# Mutating a minibinder against a Cellvibrionales thioredoxin family protein

Our target is a thioredoxin family protein from Cellvibrionales, or possibly one domain of it: MSWLRLLPLLFALSAVADEPGSLLDFELRSLGEPGRHSLDQYQGAPLLLMFFEPECSWCYRQFKVLNKLYAQCPGEFRPVAVGVNGSRRELLAEYRRVRPAFPAYQASSKLLAAIGGVPATPFTLMADGSGKPLGWLRGYMPEDELRPLLRQQLNMVCPA

We start from this 63-residue minibinder: QSFNLASKFGIFKKVALEIAEKLEEKYKDKDEPSYVIVYFKNDKPDRIEYRAGGKVYTYKIPQ

Predicted structure:
């Protein structure tokens, strides 16, 4: 089976491993639950993939902002944490330390290749309910700037 | 066919990262948050916003 990544003889039929057709089609290993889960379970509302790494102080601060916004607007968007740049044990330790109010996963090599890598953490990829990218954010954005951005970009209507 | 965000804005990602690096160097205050955000419109990068010295700036990407 090692040839499948090298052979030029591929048919257009799905004989090769299926590539994800949208952001929602990626399958990632969960940090908070057993197994691997497809991101298509988050379809139908705006998606925020928040990438973090072990021992990231600015990630901790960004999670606190997102936890607060999600508690106030749980039906308006779907934040999802994605761990990078660490072993599973290190990412689990960071997950337990920051306590996100939303699901967390390990990034896959396929996801990282498809988005062009994660340049630094925190890093947030924003998408609409069909998984179409709307933008990406490198760095920490405080609540008083993130809230109006999400309202404008995602049409969120949250109680003040 | 397959999802590939990297192919849609590779050069503008590099520009955004260079902006971020220059701003971090210029404003070495570790307590001051910095960020760069890229917005998409019609599946293309549309504009870059970044924070420098407590202000937010916008660069519109030429079409």
């Amino acid at each position: 089976m090692s040839w499948l990544r090298l052979l030029p003889l591929l048919f257009a039929l799905s004989a090769v491993a299926d590539e994800p057709g949208s952001l929602l089609d990626f399958e990632l290993r969960s940090l908070g639950e057993p197994g691997r889960h497809s991101l298509d379970q988050y379809q139908g509302a705006p998606l925020l993939l928040m990438f973090f790494e072990p021992e990231c102080s600015w990630c901790y601060r960004q999670f606190k902002v997102l936890n607060k916004l999600y508690a106030q607007c749980p039906g308006e968007f779907r934040p999802v944490a994605v761990g990078v740049n660490g072993s599973r044990r290190e990412l689990l330790a960071e997950y337990r330390r920051v306590r996100p109010a939303f699901p967390a996963y390990q990034a896959s090599s396929k996801l990282l290749a498809a988005i062009g890598g994660v340049p630094a953490t925190p890093f947030t990829l924003m998408a609409d309910g069909s998984g179409k990218p709307l933008g990406w954010l490198r760095g920490y954005m405080p609540e008083d700037e993130l809230r109006p951005l999400l309202r404008q970009q995602l049409n969120m209507v949250c109680p003040a | 066919q397959s999802f590939n965000l990297a192919s849609k804005f590779g050069i503008f990602k590099k520009v955004a990262l260079e902006i971020a690096e220059k701003l971090e160097e210029k404003y070495k205050d570790k307590d001051e948050p910095s960020y760069v955000i890229v917005y998409f419109k019609n599946d293309k990068p549309d504009r870059i916003e970044y924070r420098a010295g407590g202000k937010v700036y916008t660069y519109k990407i030429p079409q």

Let's look at the site. The binder's first strand pairs with the target strand running from L134 to R138. The binder's first helix lies over target W136 and R138, and its N-terminal loop reaches target P20 and A114. All structures here are models, and every effect on binding is a computed estimate, untested by experiment. We compare each variant with the working design, the best one so far.

## L5I and V36W

With L5I and V36W, the binder is predicted to end up binding far worse. Binder L5 rests against target I115, L125 and P133 and makes a backbone hydrogen bond to A114; isoleucine lies by target P20 and G21 instead. Binder W36 keeps its backbone bond to target R138 and adds packing there. The displaced loop may be the cost, but we cannot separate the mutations.

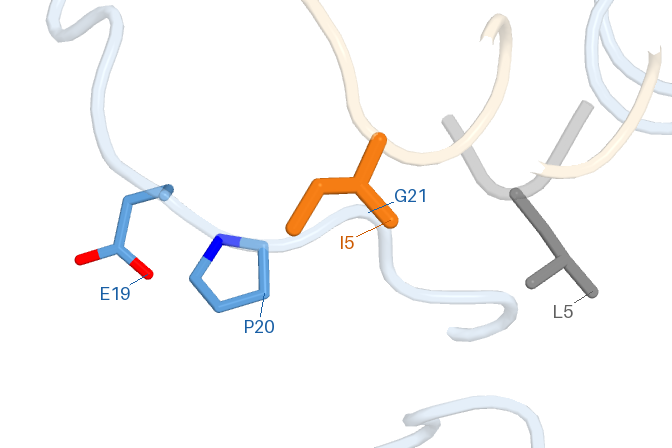
L5I near target E19, P20 and G21, with the old binder overlaid on the new pose: old side chain gray, new one orange, target residues blue. Only one of the repeated predictions is pictured each time, with dashes for its possible hydrogen bonds; a bond that most other predictions lack is treated as absent in the text.

## L17M

Grafting L17M onto the working design leaves its predicted grip about unchanged. On the binder's helix, leucine touches target P119, and the longer methionine also reaches W136 and R138. The extra contact brings no evident benefit, so we keep leucine.

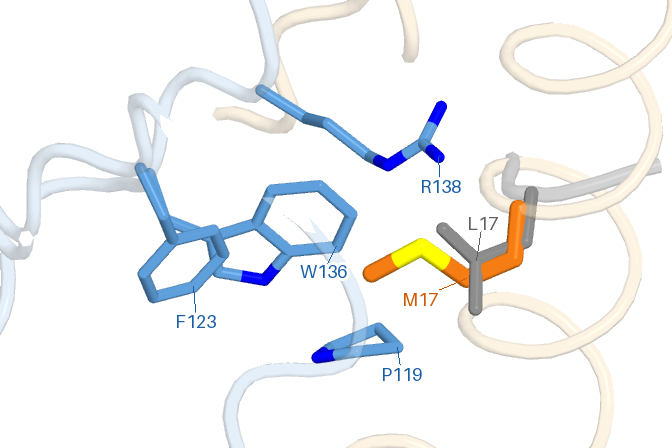
L17M among target P119, F123, W136 and R138.

## R51F

Predicted affinity after R51F stands far below that of the working design. R51, on the binder's second strand, forms a salt bridge with target E145, whereas phenylalanine finds no lasting partner. Binder F3 also loses target S22, L23 and F26, so the cause need not be the bridge itself.

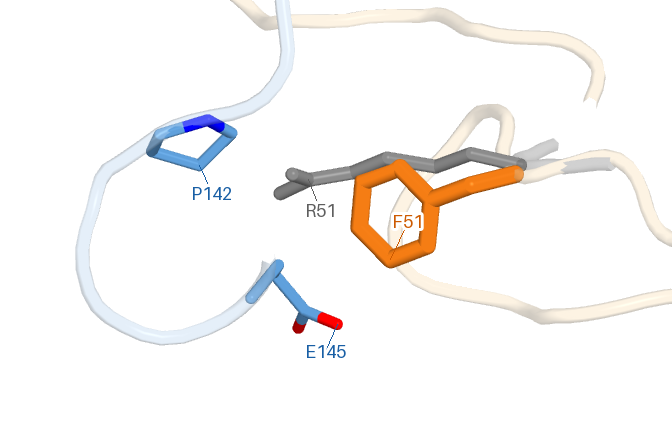
R51F beside target P142 and E145.

## D31V and I37T

D31V with I37T is flagged as a predicted affinity loss. Binder I37 sits against the hydrophobic target residues M126, L137 and L149, and the smaller, polar threonine retains only L149. In a binder loop, D31V gives up a faint contact with target W58. Poorer hydrophobic packing is plausible, though either mutation could contribute.

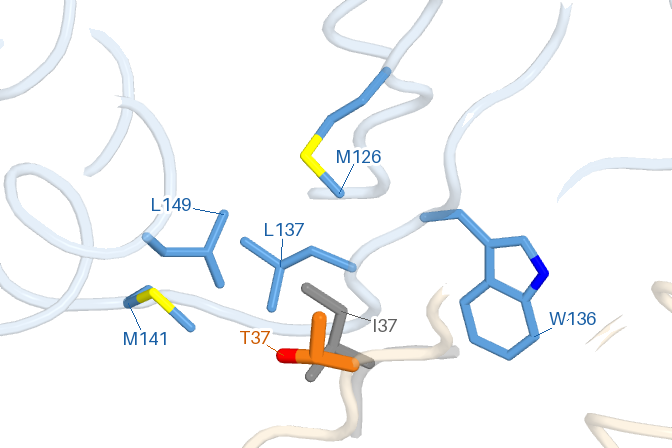
I37T with target M126, L137, M141 and L149.

## F3L and R51N

As for F3L with R51N, the binder is expected to bind about as well as before. Binder F3 bonds to the backbone of target P20 and nestles among residues including L23 and F26; leucine merely grazes target E19 and P20. Binder N51 only brushes target E145. So that salt bridge seems dispensable, at least in this pairing, and we stay with the starting sequence.

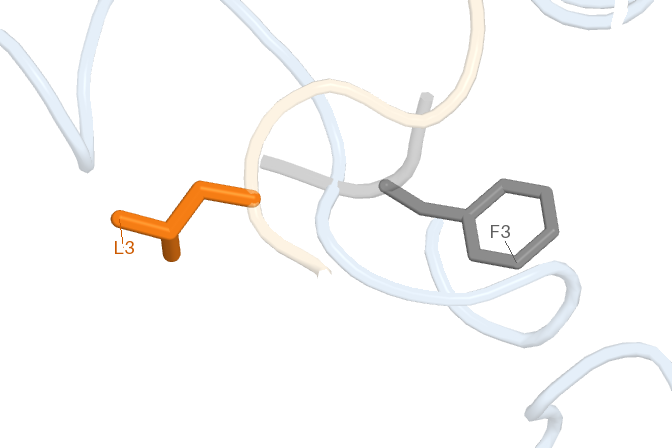
F3L, with no target residue close enough to draw.

## F40T

Putting F40T into the working design loosens its modeled grip. F40, on the binder's first strand, covers target P133 through W136 and shares a backbone hydrogen bond with L134. Threonine holds none of this, and the binder adopts a different pose, suggesting that the ring anchors the strand.

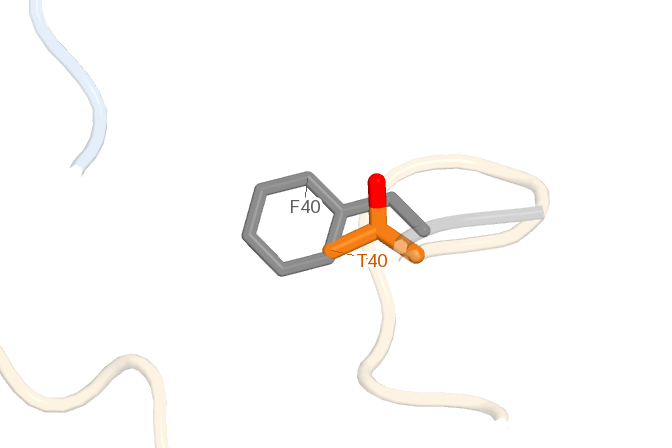
F40T, old binder overlaid on the new pose, with no target residue in drawing range.

## A6L and G10P

Computed affinity after A6L and G10P stands above that of the working design. Binder position 6 trades a backbone bond to target A114 for packing against W136. Position 10, in the binder's helix, has no stable contact either way, though proline may restrict the backbone. Elsewhere, binder D43 gains a salt bridge to target K132, while binder L5 loses its bond to target A114. We cannot divide the credit, and both mutations go forward.

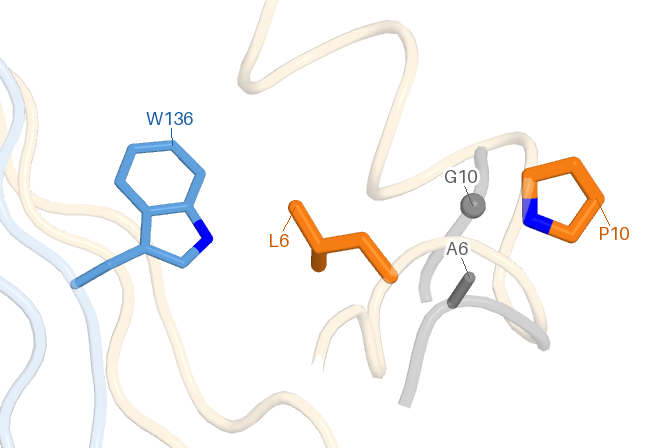
A6L and G10P with target W136.

## K8N

For K8N, the prediction flags a loss of affinity. K8, in the binder's loop, touches target D18 and hydrogen-bonds to its backbone. The shorter asparagine does neither, the pose shifts, and binder L6 leaves target W136. Lysine's reach may help hold the loop in place.

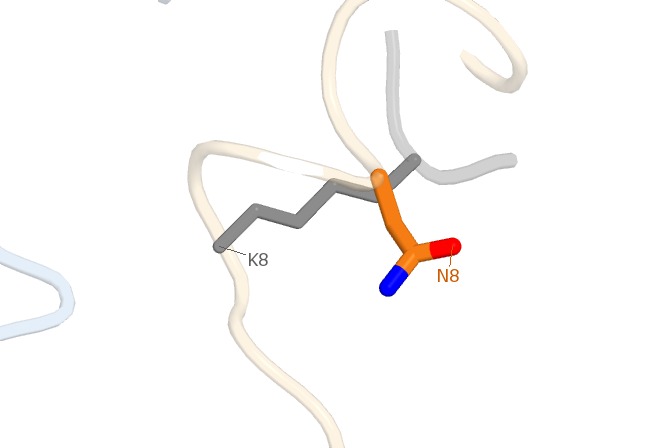
K8N, with no target residue near enough to show.

## L17D

With L17D, the binder is predicted to end up binding far better. In the working design, L17 hardly reaches target R138; aspartate forms a salt bridge with it. Binder L5 and L6 also gain backbone bonds to target A114 and I115, respectively. Recall that methionine reached this arginine in the starting design without benefit, which suggests that the complementary charge is what counts. We carry L17D forward.

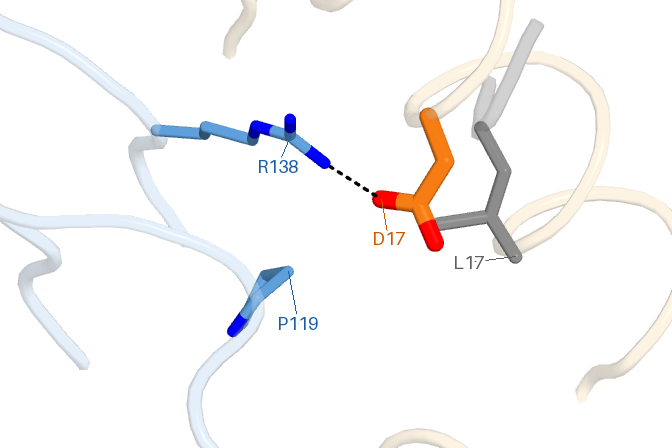
L17D beside target P119 and R138.

## F40Y and R51H

Grafting F40Y and R51H onto the working design weakens its predicted hold. Binder Y40 keeps the backbone bond to target L134 but loses packing against W136. Binder H51 gives up arginine's contact with target P142 and its bridge to E145. The pose also shifts, and this variant alone cannot tell us which mutation is responsible.

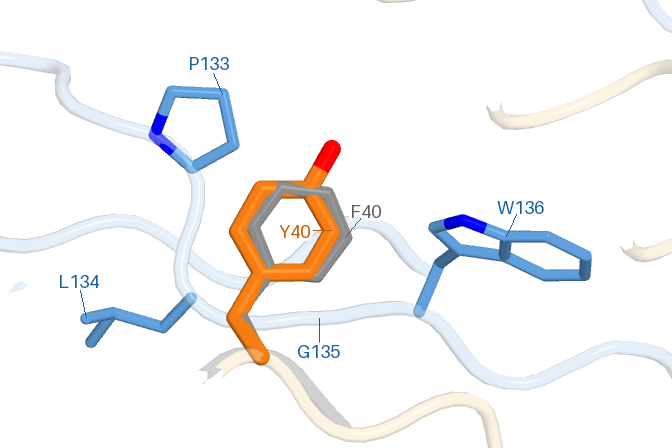
F40Y, from the variant with R51H, against target P133 through W136.

## F40Y

Modeled affinity after F40Y alone stands below that of the working design. Tyrosine hydrogen-bonds to target W136 instead of packing against it, and loses target P133. Binder L5 and L6 lose their backbone bonds to the target too. Perhaps the added hydroxyl fits poorly where the plain ring lies comfortably.

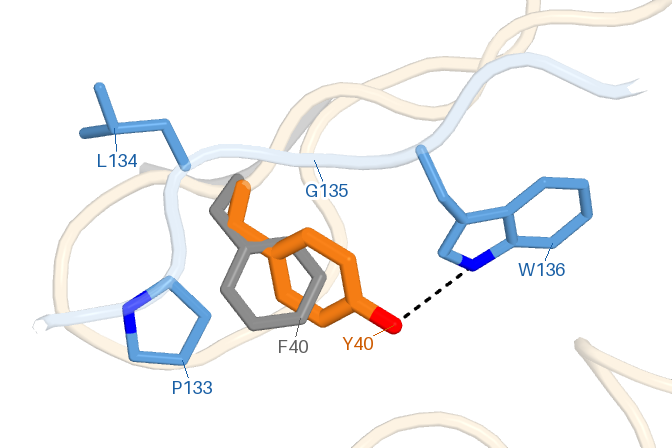
F40Y alone, with target P133, L134, G135 and W136.

## K13L

K13L comes flagged as a computed affinity loss. On the binder's helix, lysine only skims target G116 and W136, while leucine settles against W136. Farther away, binder Y35 and R51 lose target P142. The local contacts do not explain this result.

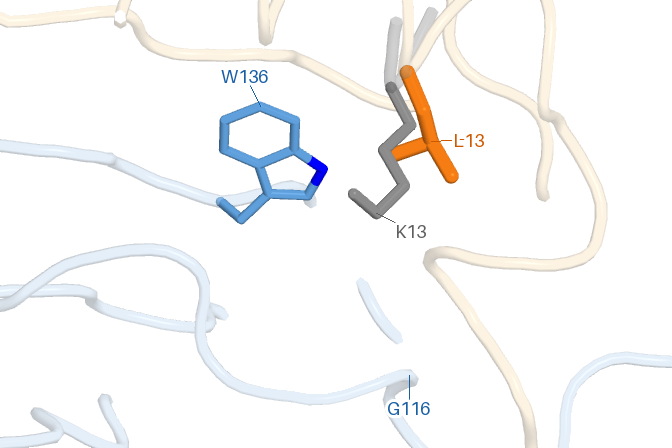
K13L near target G116 and W136.

## D43V

As for D43V, the binder is expected to bind worse. D43, in a binder loop, forms a salt bridge with target K132. Valine still touches that lysine but cannot complement its charge, which probably accounts for the loss.

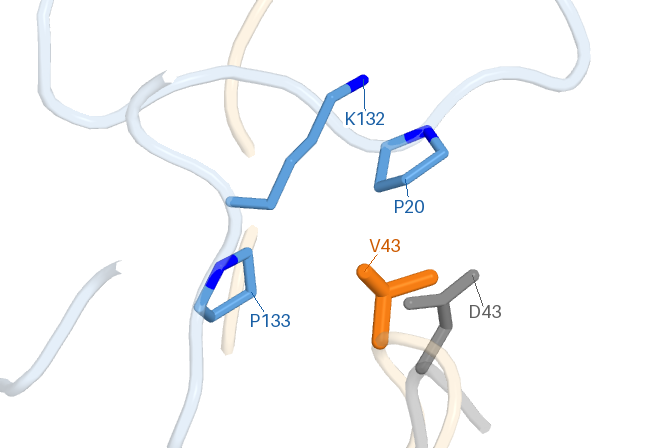
D43V with target P20, K132 and P133.

## Q1R

Adding Q1R to the working design leaves its modeled grip much the same. At the binder's tip, glutamine grazes target E19, and arginine grazes E19 and P20. No salt bridge forms, perhaps because the terminus is mobile, and we keep glutamine.

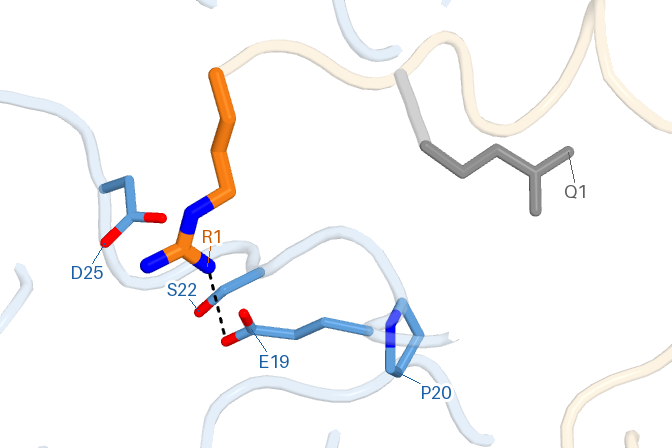
Q1R near target E19, P20, S22 and D25.

## K13L and F40Y

Predicted affinity after K13L and F40Y together falls below that of the working design. This time binder Y40 retains phenylalanine's contacts, and binder L13, like lysine, scarcely meets target W136. Binder L5 and L6 again lose their backbone bonds to the target. Neither mutation appears to rescue the other.

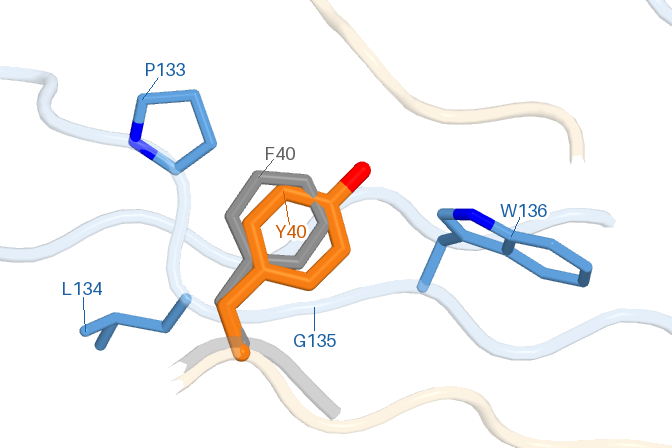
F40Y, from the variant with K13L, beside target P133 through W136.

## P33A

The prediction flags P33A as roughly neutral for affinity. The binder's loop proline touches target W58, Y140 and P142, and alanine keeps only Y140. A new backbone bond from binder S34 to target Y140 may compensate. Proline stays.

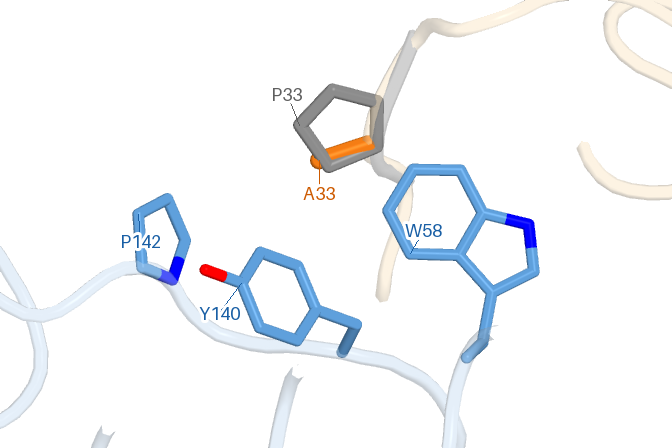
P33A among target W58, Y140 and P142.

## E21K

With E21K, the modeled binder ends up binding worse. E21, on the binder's helix, lightly touches target R138; lysine makes no sustained contact, and binder L5 and L6 lose their backbone bonds to the target. We can reasonably suspect that positive charge is unwelcome near that arginine.

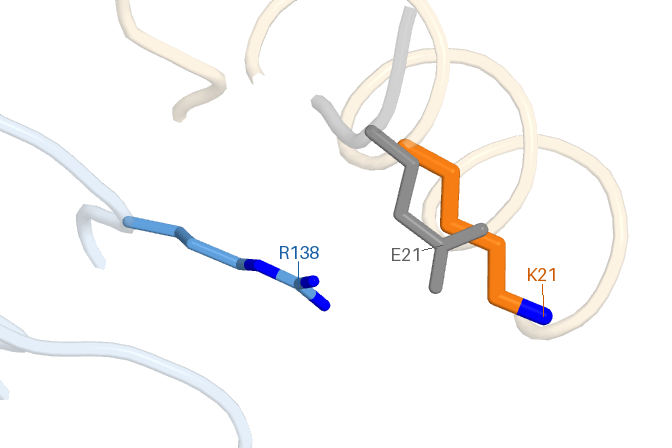
E21K near target R138.

## L6N

Grafting L6N onto the working design loosens its predicted grip. Binder L6 bonds to the backbone of target I115 and lies against I115, F123 and W136. Asparagine leaves these and just brushes target G116, while binder L5 loses its bond to target A114. A polar amide seems poorly suited to this hydrophobic patch.

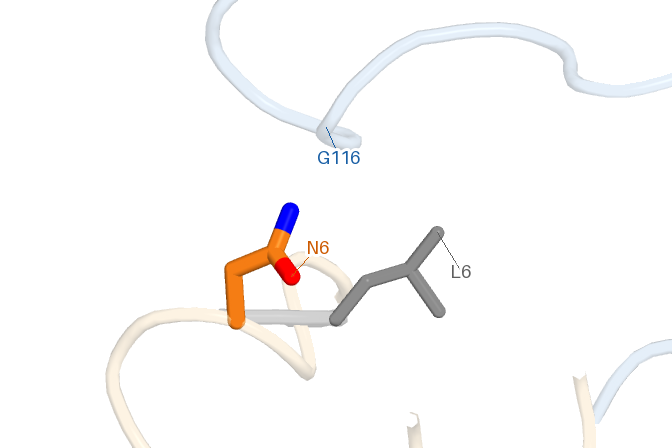
L6N near target G116.

## What this target wants from a binder

The best design overall carries A6L, G10P and L17D, and is predicted to bind far better than the start: QSFNLLSKFPIFKKVADEIAEKLEEKYKDKDEPSYVIVYFKNDKPDRIEYRAGGKVYTYKIPQ

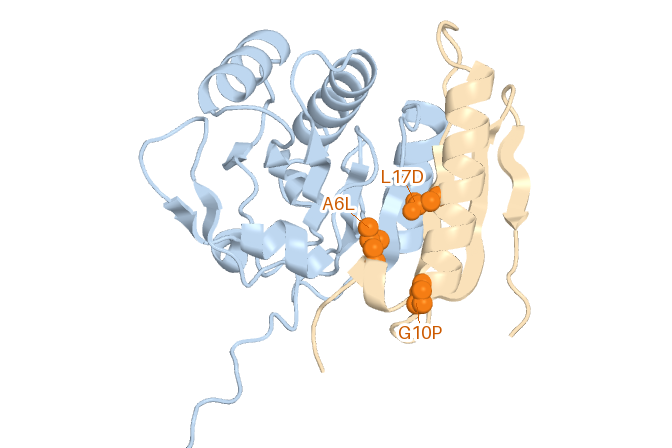
The final complex, target pale blue and binder pale orange, with the side chains from A6L, G10P and L17D as orange spheres.

So what do the predictions favor? The binder's first strand pairs with the target through V36, V38 and F40, while Y35, I37 and Y39 add side-chain packing. Binder position 40 prefers phenylalanine to threonine or tyrosine. Leucines at binder positions 5 and 6 cover the hydrophobic surface around target I115, although our evidence for L5, like that for I37 and P10, comes from paired mutations.

The predictions also favor acidic side chains facing the target's basic ones: binder D17, alongside E21 and E24, near target R138, and binder D43 at target K132. They favor keeping binder K8 and K13, and argue against lysine at 21, asparagine at 6 and phenylalanine at 51. Added hydrophobic contact alone, as with binder M17 or L13, brings no predicted gain; the side chain should match the chemistry of the patch it faces.